The starting design was a nanobody (VHH) modelled against a mostly helical patch of an N-acetylmuramoyl-L-alanine amidase from Bacteroidales. No experiment stands behind the structures or binding outcomes described here; all are predictions.

Target sequence: MKVLIDNGHGSNTPGKRSPDGQLREYAYTREIAERLVMELRKNGIDAERIVKEEIDVPLAERCRRANEYKASEAVLVSIHCNAAGNGSDWMSARGWEAWTSVGKTKADKLATCLYENAEHCLPGMKIRKDMTDGDQDKENGFYILKHTKCPAVLTENLFQDNKEDVEFLLSEEGKLAIVNLHVWGIMKYLGL

Starting nanobody: QVQLVESGGGSVQAGGSLRLSCAASGNTSNVYTMGWFRQAPGKEREGVAALQTFFGNTYYADSVKGRFTVSLDNAKNTVYLQMNSLKPEDTALYYCAASSLKSAKGFLGGRGIDYWGQGTQVTVSA

Co-folded model of the target and the binder:
Amino acid sequence: MKVLIDNGHGSNTPGKRSPDGQLREYAYTREIAERLVMELRKNGIDAERIVKEEIDVPLAERCRRANEYKASEAVLVSIHCNAAGNGSDWMSARGWEAWTSVGKTKADKLATCLYENAEHCLPGMKIRKDMTDGDQDKENGFYILKHTKCPAVLTENLFQDNKEDVEFLLSEEGKLAIVNLHVWGIMKYLGL
Amino acid sequence: QVQLVESGGGSVQAGGSLRLSCAASGNTSNVYTMGWFRQAPGKEREGVAALQTFFGNTYYADSVKGRFTVSLDNAKNTVYLQMNSLKPEDTALYYCAASSLKSAKGFLGGRGIDYWGQGTQVTVSA
Repeated sequence: MKVLIDNGHGSNTPGKRSPDGQLREYAYTREIAERLVMELRKNGIDAERIVKEEIDVPLAERCRRANEYKASEAVLVSIHCNAAGNGSDWMSARGWEAWTSVGKTKADKLATCLYENAEHCLPGMKIRKDMTDGDQDKENGFYILKHTKCPAVLTENLFQDNKEDVEFLLSEEGKLAIVNLHVWGIMKYLGL
Repeated sequence: QVQLVESGGGSVQAGGSLRLSCAASGNTSNVYTMGWFRQAPGKEREGVAALQTFFGNTYYADSVKGRFTVSLDNAKNTVYLQMNSLKPEDTALYYCAASSLKSAKGFLGGRGIDYWGQGTQVTVSA
């Protein structure tokens, strides 16, 4: 089973940052994806990032790269940070969530494994189990979920415009927790 | 830095039981798998049992399933190996091991072991 990690956006993506600029989503997701792939490989799981470029890769090309693998032989996890607003102001929304395409039973199972491990790895953090407050970027994430043939889940790893969430995300403890929830969740899905 | 100290080895007749203990000290915050290996004279060291410390799941080599039980006392940072229905083939030097590896299968295969104990002898006479 091949595990594909899709780190969102790129250095040329406008916005997608904390209001103070300390967190930039493209850089954060690349750091997490790189650590995640390293930990998965350490545990004997065949894993790779599908976007190694610094600049953004179009959604269709991300899907093309993922679809080079047989749907029965791969899974994809797309790594993102959430936003409640447009990036100008700190906002009050917080927490972790994951998204799948409707009717994808294997993707739903992967998401369930990730949710269970998010609850354990992020104690005291809000876990958002219902679809809440749509934002403009959720439609772009839906593209990767709709057009990727293998089971695919998108994770929203806390809010890039919440001050407490960003402080946690930028800490070493926070980075380890985000990596660990993904490693444990993926391992559980694979029966490892 | 993690230090592992085994105890509980000894001699027993076939069909008997022994309980091995492994006390872990130091910084165990990144230890995700603990378990036991054994090495008989002239043979390669082999995995016996593993426990994933975060979820408590346990895994065993086929040769010991149903006879051996691994467990963890979190309060004492001590992993145990309860060995029942012992056979002469179980005679070996038993090592405690600990790893940052989450994969119990990889652990039992000897991959990514970060810390080893000095070993405790188990001898099973016919």

Residues are numbered sequentially along each chain, not by an antibody scheme. All three of the nanobody's CDR loops met the target's Trp184. CDR2 also lay against the target's Asn117 and His120, while CDR3 reached across to Lys42 and Asn43. Each round altered the template, meaning the best design up to that point, and was compared with it.

## Round 1: position 55

The first substitution put tryptophan in place of Phe55, a CDR2 residue that packed against the target's Asn117, His120 and Trp184. The predicted effect on binding was positive, and the variant became the template.

Trp55 kept those contacts, reached Glu116 and hydrogen-bonded to Asn117. An indole offers more surface than a phenyl ring, plus an NH donor, which probably suited this polar stretch of helix. The binder's Lys102 also gained a salt bridge to the target's Glu39.

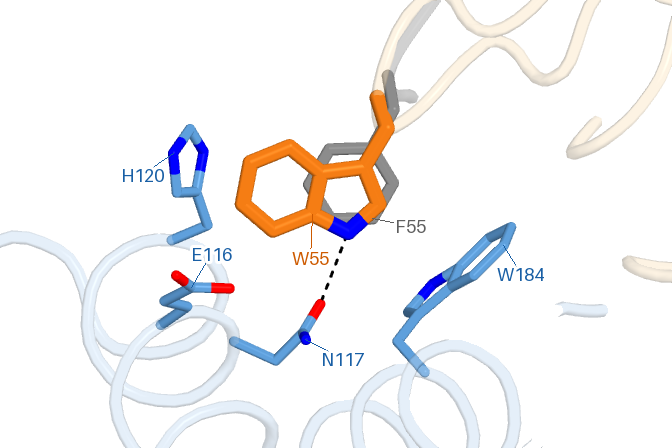
Tryptophan (orange) in place of Phe55 (gray), with the target's Glu116, Asn117, His120 and Trp184 (blue). The close-ups each come from a single predicted structure, whose polar contacts are dashed; only those that persist from model to model count as bonds in the text.

## Round 2: positions 54 and 106

Leucine went in place of Phe54, which touched the target's His120, Cys121 and Trp184, and in place of Gly106, a CDR3 residue with no steady contact. The computed verdict was greatly improved binding, and both were carried forward.

Leu54 held His120 and Trp184 but gave up Cys121, while Leu106 added packing against Asn43. Elsewhere, the binder's Trp55 reached Lys188, its Asn57 hydrogen-bonded to the backbone of Leu192, and the Lys102 salt bridge disappeared. A better fit at 54, new surface at 106, or both could explain the gain.

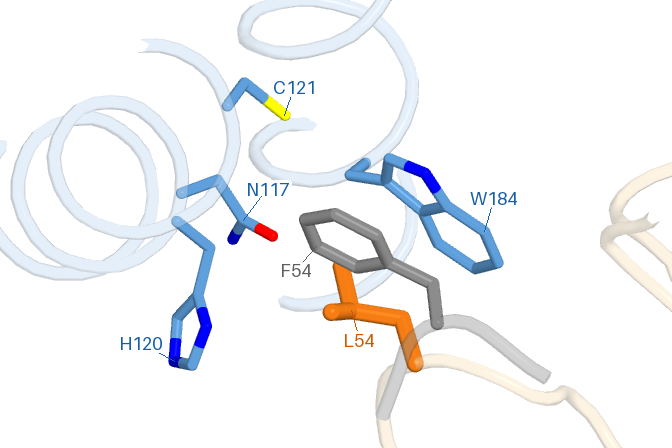
Leucine in place of Phe54, with the target's Asn117, His120, Cys121 and Trp184.

## Round 3: positions 59, 102 and 103

This round put isoleucine in place of Tyr59, tyrosine in place of Lys102 and asparagine in place of Ser103. Tyr59 only grazed the target's Gly191 and Leu192. Lys102 hydrogen-bonded to Asn180 and lay against Val183, Trp184 and Met187; both it and Ser103 bonded to Asn43 through their backbones. The complex was predicted to bind more tightly, and all three substitutions entered the template.

Ile59 made no lasting contact. Tyr102 preserved the lysine's interactions and added packing on Asn43, while Asn103 gained Met187 and a hydrogen bond to the Asn43 backbone. The Trp55 contact with Lys188 and the Asn57 bond were lost. An aromatic ring plausibly suited the hydrophobic patch better than a charged chain, although no substitution could be credited alone.

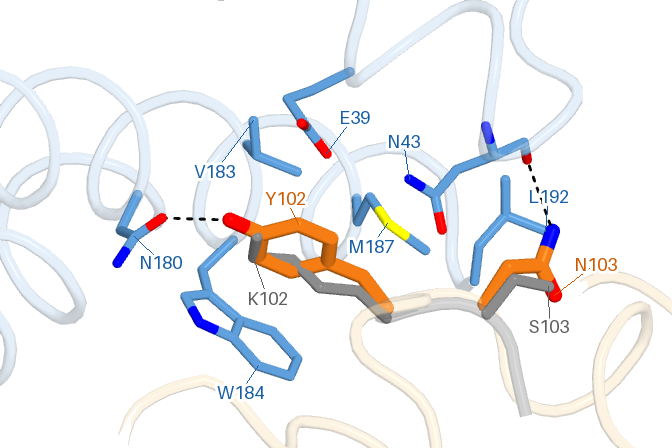
Tyrosine in place of Lys102 and asparagine in place of Ser103, with target residues including Asn43, Asn180, Trp184 and Met187.

## Round 4: position 32

Glycine was tried in place of Tyr32, the CDR1 residue that hydrogen-bonded to the target's Asn180 and rested on Trp184. Predicted affinity turned out far lower, so Tyr32 stayed.

The variant could not be placed on the target with confidence. Glycine removed both ring and hydroxyl, and may also have loosened the loop.

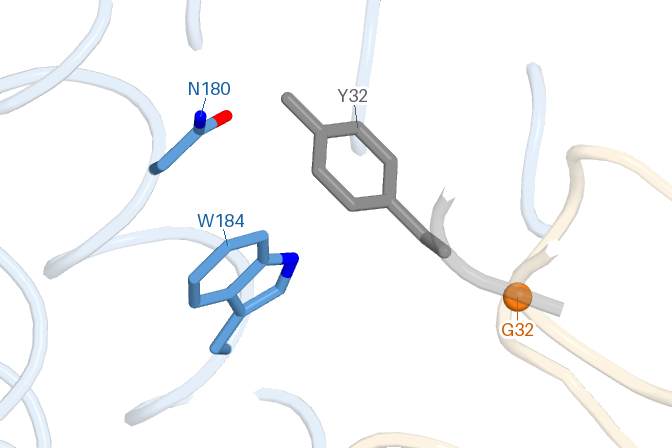
Glycine in place of Tyr32, with the target's Asn180 and Trp184.

## Round 5: positions 54 and 111

Phenylalanine returned in place of Leu54, which packed on the target's His120 and Trp184, together with tyrosine in place of Arg111, a CDR3 residue without a steady contact. The modelled effect on binding was negative, and neither was kept.

Phe54 regained Cys121, Tyr111 brushed Lys42, and the binder's Ser100 hydrogen-bonded to Lys42. These added contacts did not explain the decline, which could have come from either substitution.

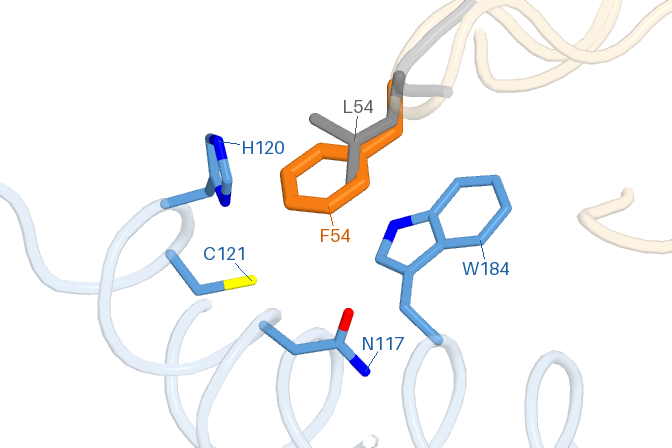
Phenylalanine in place of Leu54, with the target's Asn117, His120, Cys121 and Trp184.

## Round 6: position 55

Phenylalanine went in place of Trp55, which in this template packed on the target's Glu116, Asn117 and His120 and hydrogen-bonded to Asn117. The verdict was reduced predicted binding, and the template stood.

Phe55 retained only packing against Asn117. As in round 1, the comparison suggested that the indole's reach and hydrogen bond were useful here.

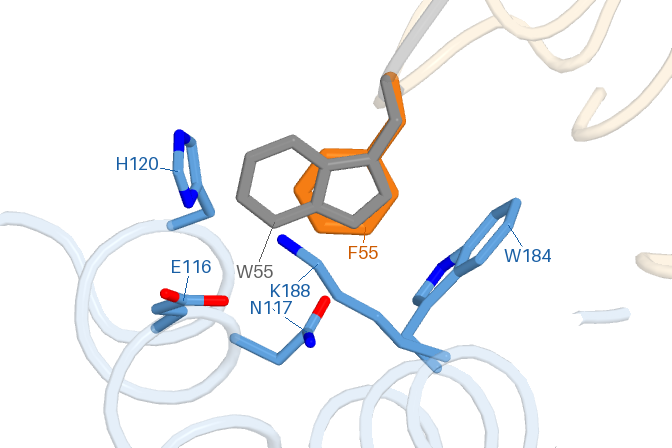
Phenylalanine in place of Trp55, with target residues including Glu116, Asn117 and His120.

## Round 7: positions 52, 55 and 103

Asparagine in place of Gln52 was combined with phenylalanine in place of Trp55 and alanine in place of Asn103. Gln52, in CDR2, touched the target's Trp184; Trp55 lay along Glu116, Asn117 and His120; Asn103 engaged Asn43 and Met187. This complex was expected to bind far less tightly than the template, and was set aside.

No reliable pose emerged. Phe55 alone had cost less, so shortening residue 52, residue 103 or both probably deepened the loss.

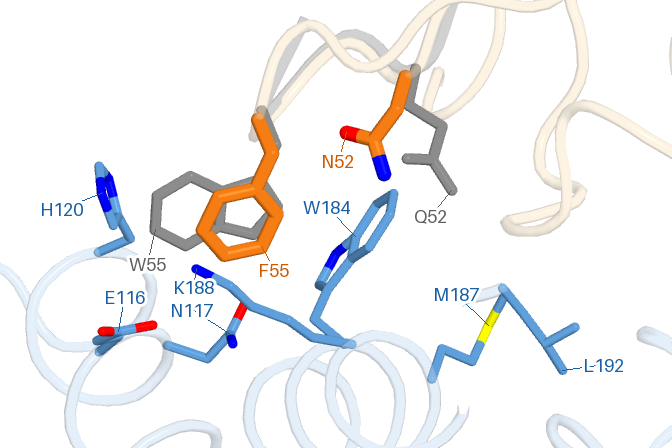
Phenylalanine in place of Trp55 and asparagine in place of Gln52, with target residues including Asn117, His120 and Trp184.

## Round 8: position 54

Isoleucine was tried in place of Leu54, which sat against the target's His120 and Trp184. Computed affinity came out lower, and leucine remained.

Ile54 touched the same residues, so the contacts gave no explanation. Isoleucine branches closer to the backbone, and that shape may have fitted less comfortably.

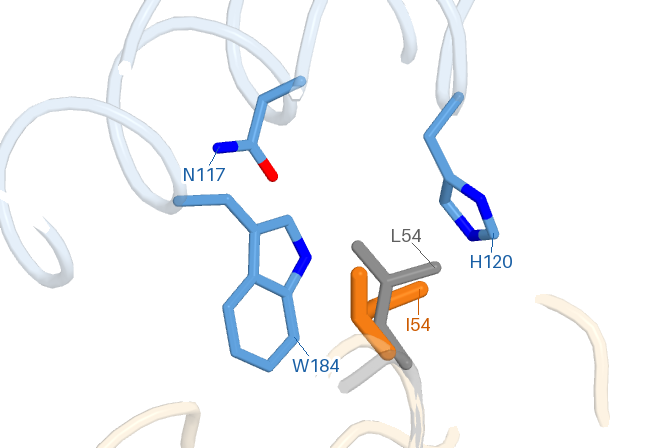
Isoleucine in place of Leu54, with the target's Asn117, His120 and Trp184.

## Round 9: positions 32 and 102

Tryptophan went in place of Tyr32 and threonine in place of Tyr102. Both tyrosines hydrogen-bonded to the target's Asn180 and packed on Trp184, and Tyr102 also engaged Asn43, Val183 and Met187. The predicted effect on binding was strongly negative, leaving the template unchanged.

Both new residues touched Trp184, but neither bonded to Asn180. Thr102 added a hydrogen bond to Asn43 while losing Val183 and Met187, and the binder's Trp55 reached Lys188. Those gains apparently could not offset the weakened hold around Asn180.

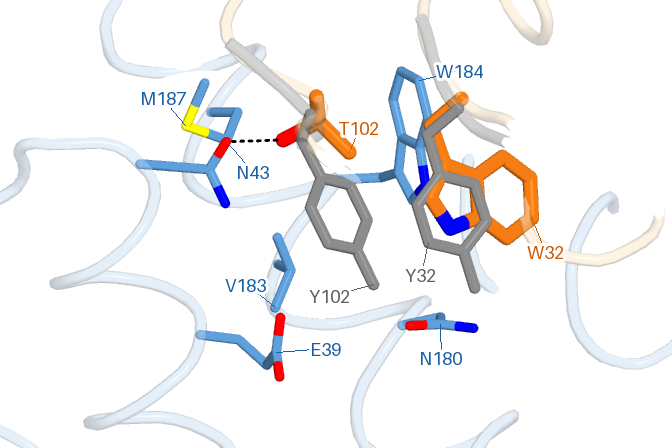
Threonine in place of Tyr102 and tryptophan in place of Tyr32, with target residues including Asn43, Asn180 and Trp184.

## Round 10: positions 54 and 102

Arginine in place of Leu54 was paired with methionine in place of Tyr102. The leucine touched the target's His120 and Trp184, and the tyrosine spanned from Asn43 to Asn180. The modelled verdict was weaker binding, and both were dropped.

Arg54 kept the packing and hydrogen-bonded to Asn117, but the binder's Trp55 lost its own bond there. Met102 covered Val183, Trp184 and Met187, yet merely packed on Asn180. Either lost bond might have mattered, despite a new one from the binder's Ser100 to Lys42.

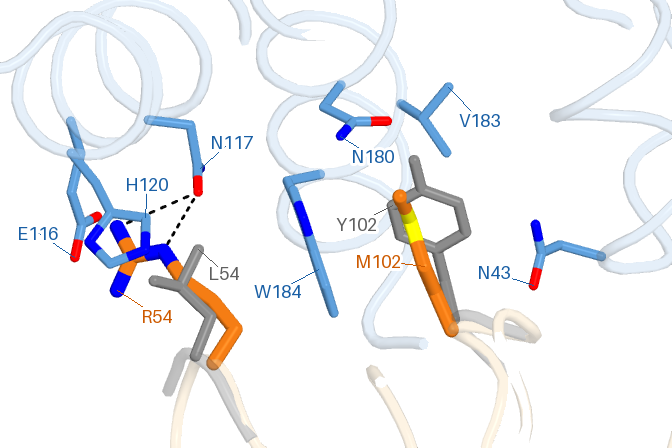
Methionine in place of Tyr102 and arginine in place of Leu54, with target residues including Asn117, His120, Asn180 and Trp184.

## Round 11: positions 54 and 101

Glutamine went in place of Leu54, beside the target's His120 and Trp184, and isoleucine in place of Leu101, which packed on Lys42 and Asn43. The complex was computed to bind less tightly, so both leucines stayed.

Gln54 kept the packing and added a hydrogen bond to Asn117, whereas Ile101 lost Lys42 and scarcely reached Asn43. Poorer packing at 101, or the cost of stripping water from an amide at 54, may have outweighed that bond.

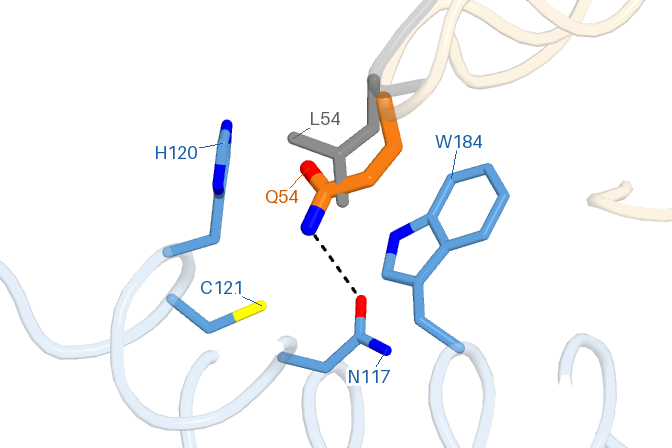
Glutamine in place of Leu54, with the target's Asn117, His120, Cys121 and Trp184.

## Round 12: positions 32, 106 and 111

This round put leucine in place of Tyr32, tyrosine in place of Leu106 and asparagine in place of Arg111. Tyr32 engaged the target's Asn180 and Trp184, Leu106 touched Asn43, and Arg111 had no steady partner. Predicted affinity turned out much lower, and none was adopted.

Leu32 packed on Trp184 without bonding to Asn180, Tyr106 touched Asn43 and Gly44, and Asn111 remained unengaged. The binder's Gln52 left Trp184, and Tyr102 lost its Asn180 bond and Asn43 packing. Fresh contacts from Tyr102 to Leu192 and Trp55 to Lys188 suggested a shifted interface, with the missing Asn180 bonds a likely cost.

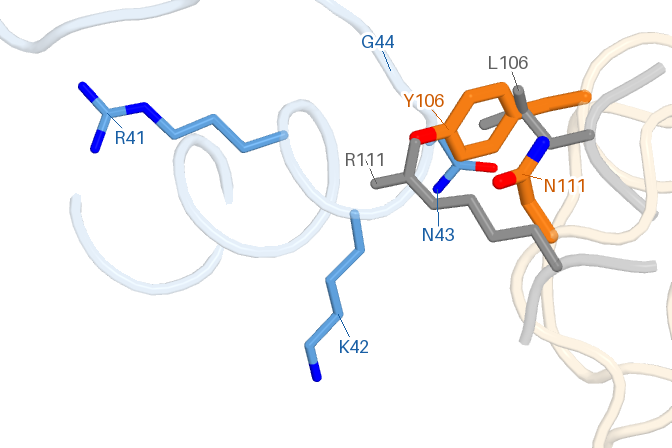
Tyrosine in place of Leu106 and asparagine in place of Arg111, with the target's Arg41, Lys42, Asn43 and Gly44.

## Round 13: positions 52, 54 and 102

Leucine went in place of Gln52, tyrosine in place of Leu54 and histidine in place of Tyr102. All three original residues touched the target's Trp184, with Leu54 also on His120 and Tyr102 bridging Asn43 and Asn180. The computed effect on binding was sharply negative, and the template was retained.

Most contacts survived, including the Asn180 bond from position 102. Tyr54 added a hydrogen bond to Asn117, His102 to Asn43, and the binder's Ser100 to Lys42. The contacts therefore did not account for so large a loss.

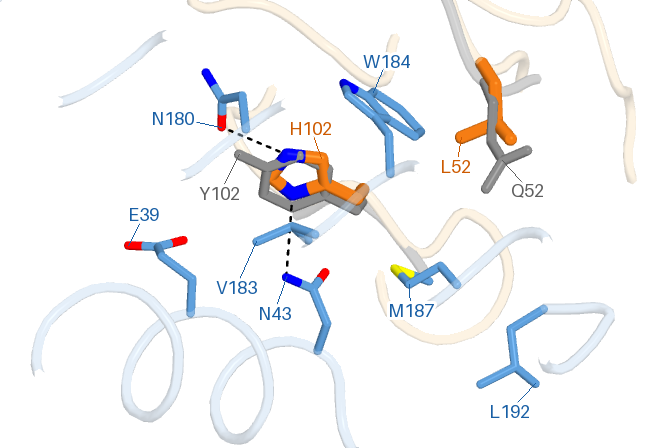
Histidine in place of Tyr102 and leucine in place of Gln52, with target residues including Asn43, Asn180, Trp184 and Met187.

## Round 14: positions 101 and 103

Phenylalanine went in place of Leu101, which lay on the target's Lys42 and Asn43, and tryptophan in place of Asn103, which bonded to Asn43 and touched Met187. The verdict was greatly reduced predicted binding, and neither was carried forward.

The modelling found no trustworthy arrangement. One or both bulky rings may have crowded the place where the CDR3 backbone met Asn43.

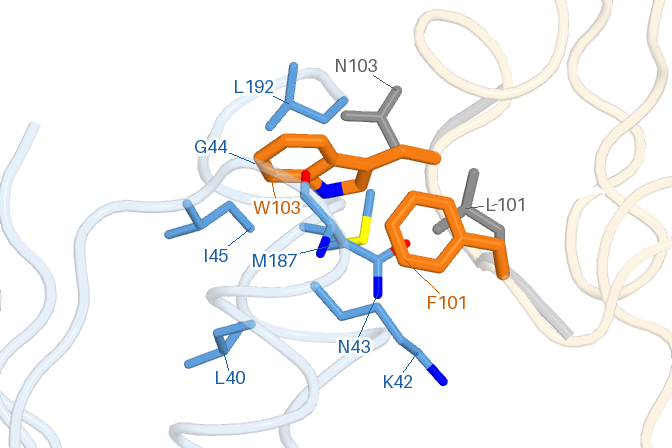
Tryptophan in place of Asn103 and phenylalanine in place of Leu101, laid onto the template's pose, with target residues including Lys42, Asn43 and Met187.

## Round 15: position 32

Valine was tried in place of Tyr32, the partner of the target's Asn180 and Trp184. The complex was predicted to bind far less tightly, and tyrosine stayed.

Val32 still touched Trp184 but could not hydrogen-bond to Asn180. The binder's Gln52 lost Trp184, while Trp55 gained Lys188. Hydrophobic contact alone seemed insufficient at this position.

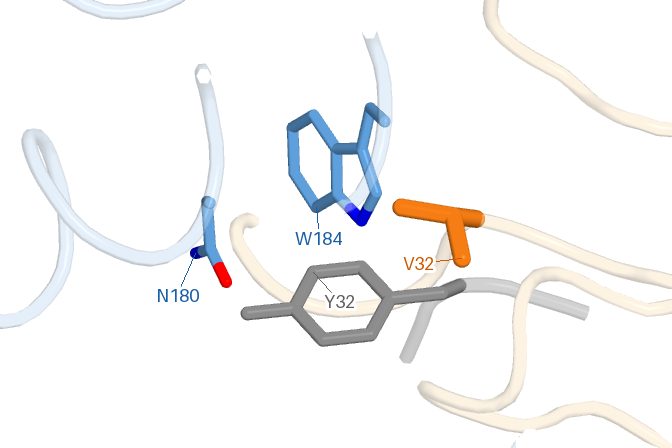
Valine in place of Tyr32, with the target's Asn180 and Trp184.

## The final design and its target

The best design came from round 3 and carried Leu54, Trp55, Ile59, Tyr102, Asn103 and Leu106. Its interface was modelled with confidence, and its predicted binding was far better than the starting design's.

Final nanobody: QVQLVESGGGSVQAGGSLRLSCAASGNTSNVYTMGWFRQAPGKEREGVAALQTLWGNTIYADSVKGRFTVSLDNAKNTVYLQMNSLKPEDTALYYCAASSLYNAKLFLGGRGIDYWGQGTQVTVSA

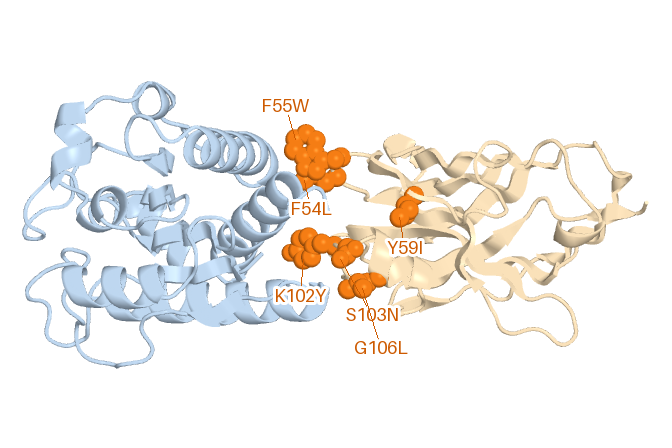
The final complex, with the target pale blue, the binder pale orange and the side chains that differ from the start as orange spheres.

The predictions favored a binder that surrounded the target's Trp184 while hydrogen-bonding to Asn180, Asn117 and Asn43. Tyr32 was the clearest requirement, since every variant lacking it fared far worse. Tyrosine also suited position 102, covering Val183, Trp184 and Met187 while reaching Asn180. In CDR2, the preferred residues were tryptophan at 55, for its broad ring and donor, and leucine at 54, where even isoleucine fell short.

Gln52 on the target's Trp184, and Leu101, Asn103 and Leu106 around its Asn43, completed the favored interface, though none was tested alone. The predictions argued against shrinking residue 32 or 55, and against placing bulky rings at 101 and 103 together. Extra hydrogen bonds were no guarantee either: every variant that bonded to Asn117 from position 54 was predicted to bind more weakly.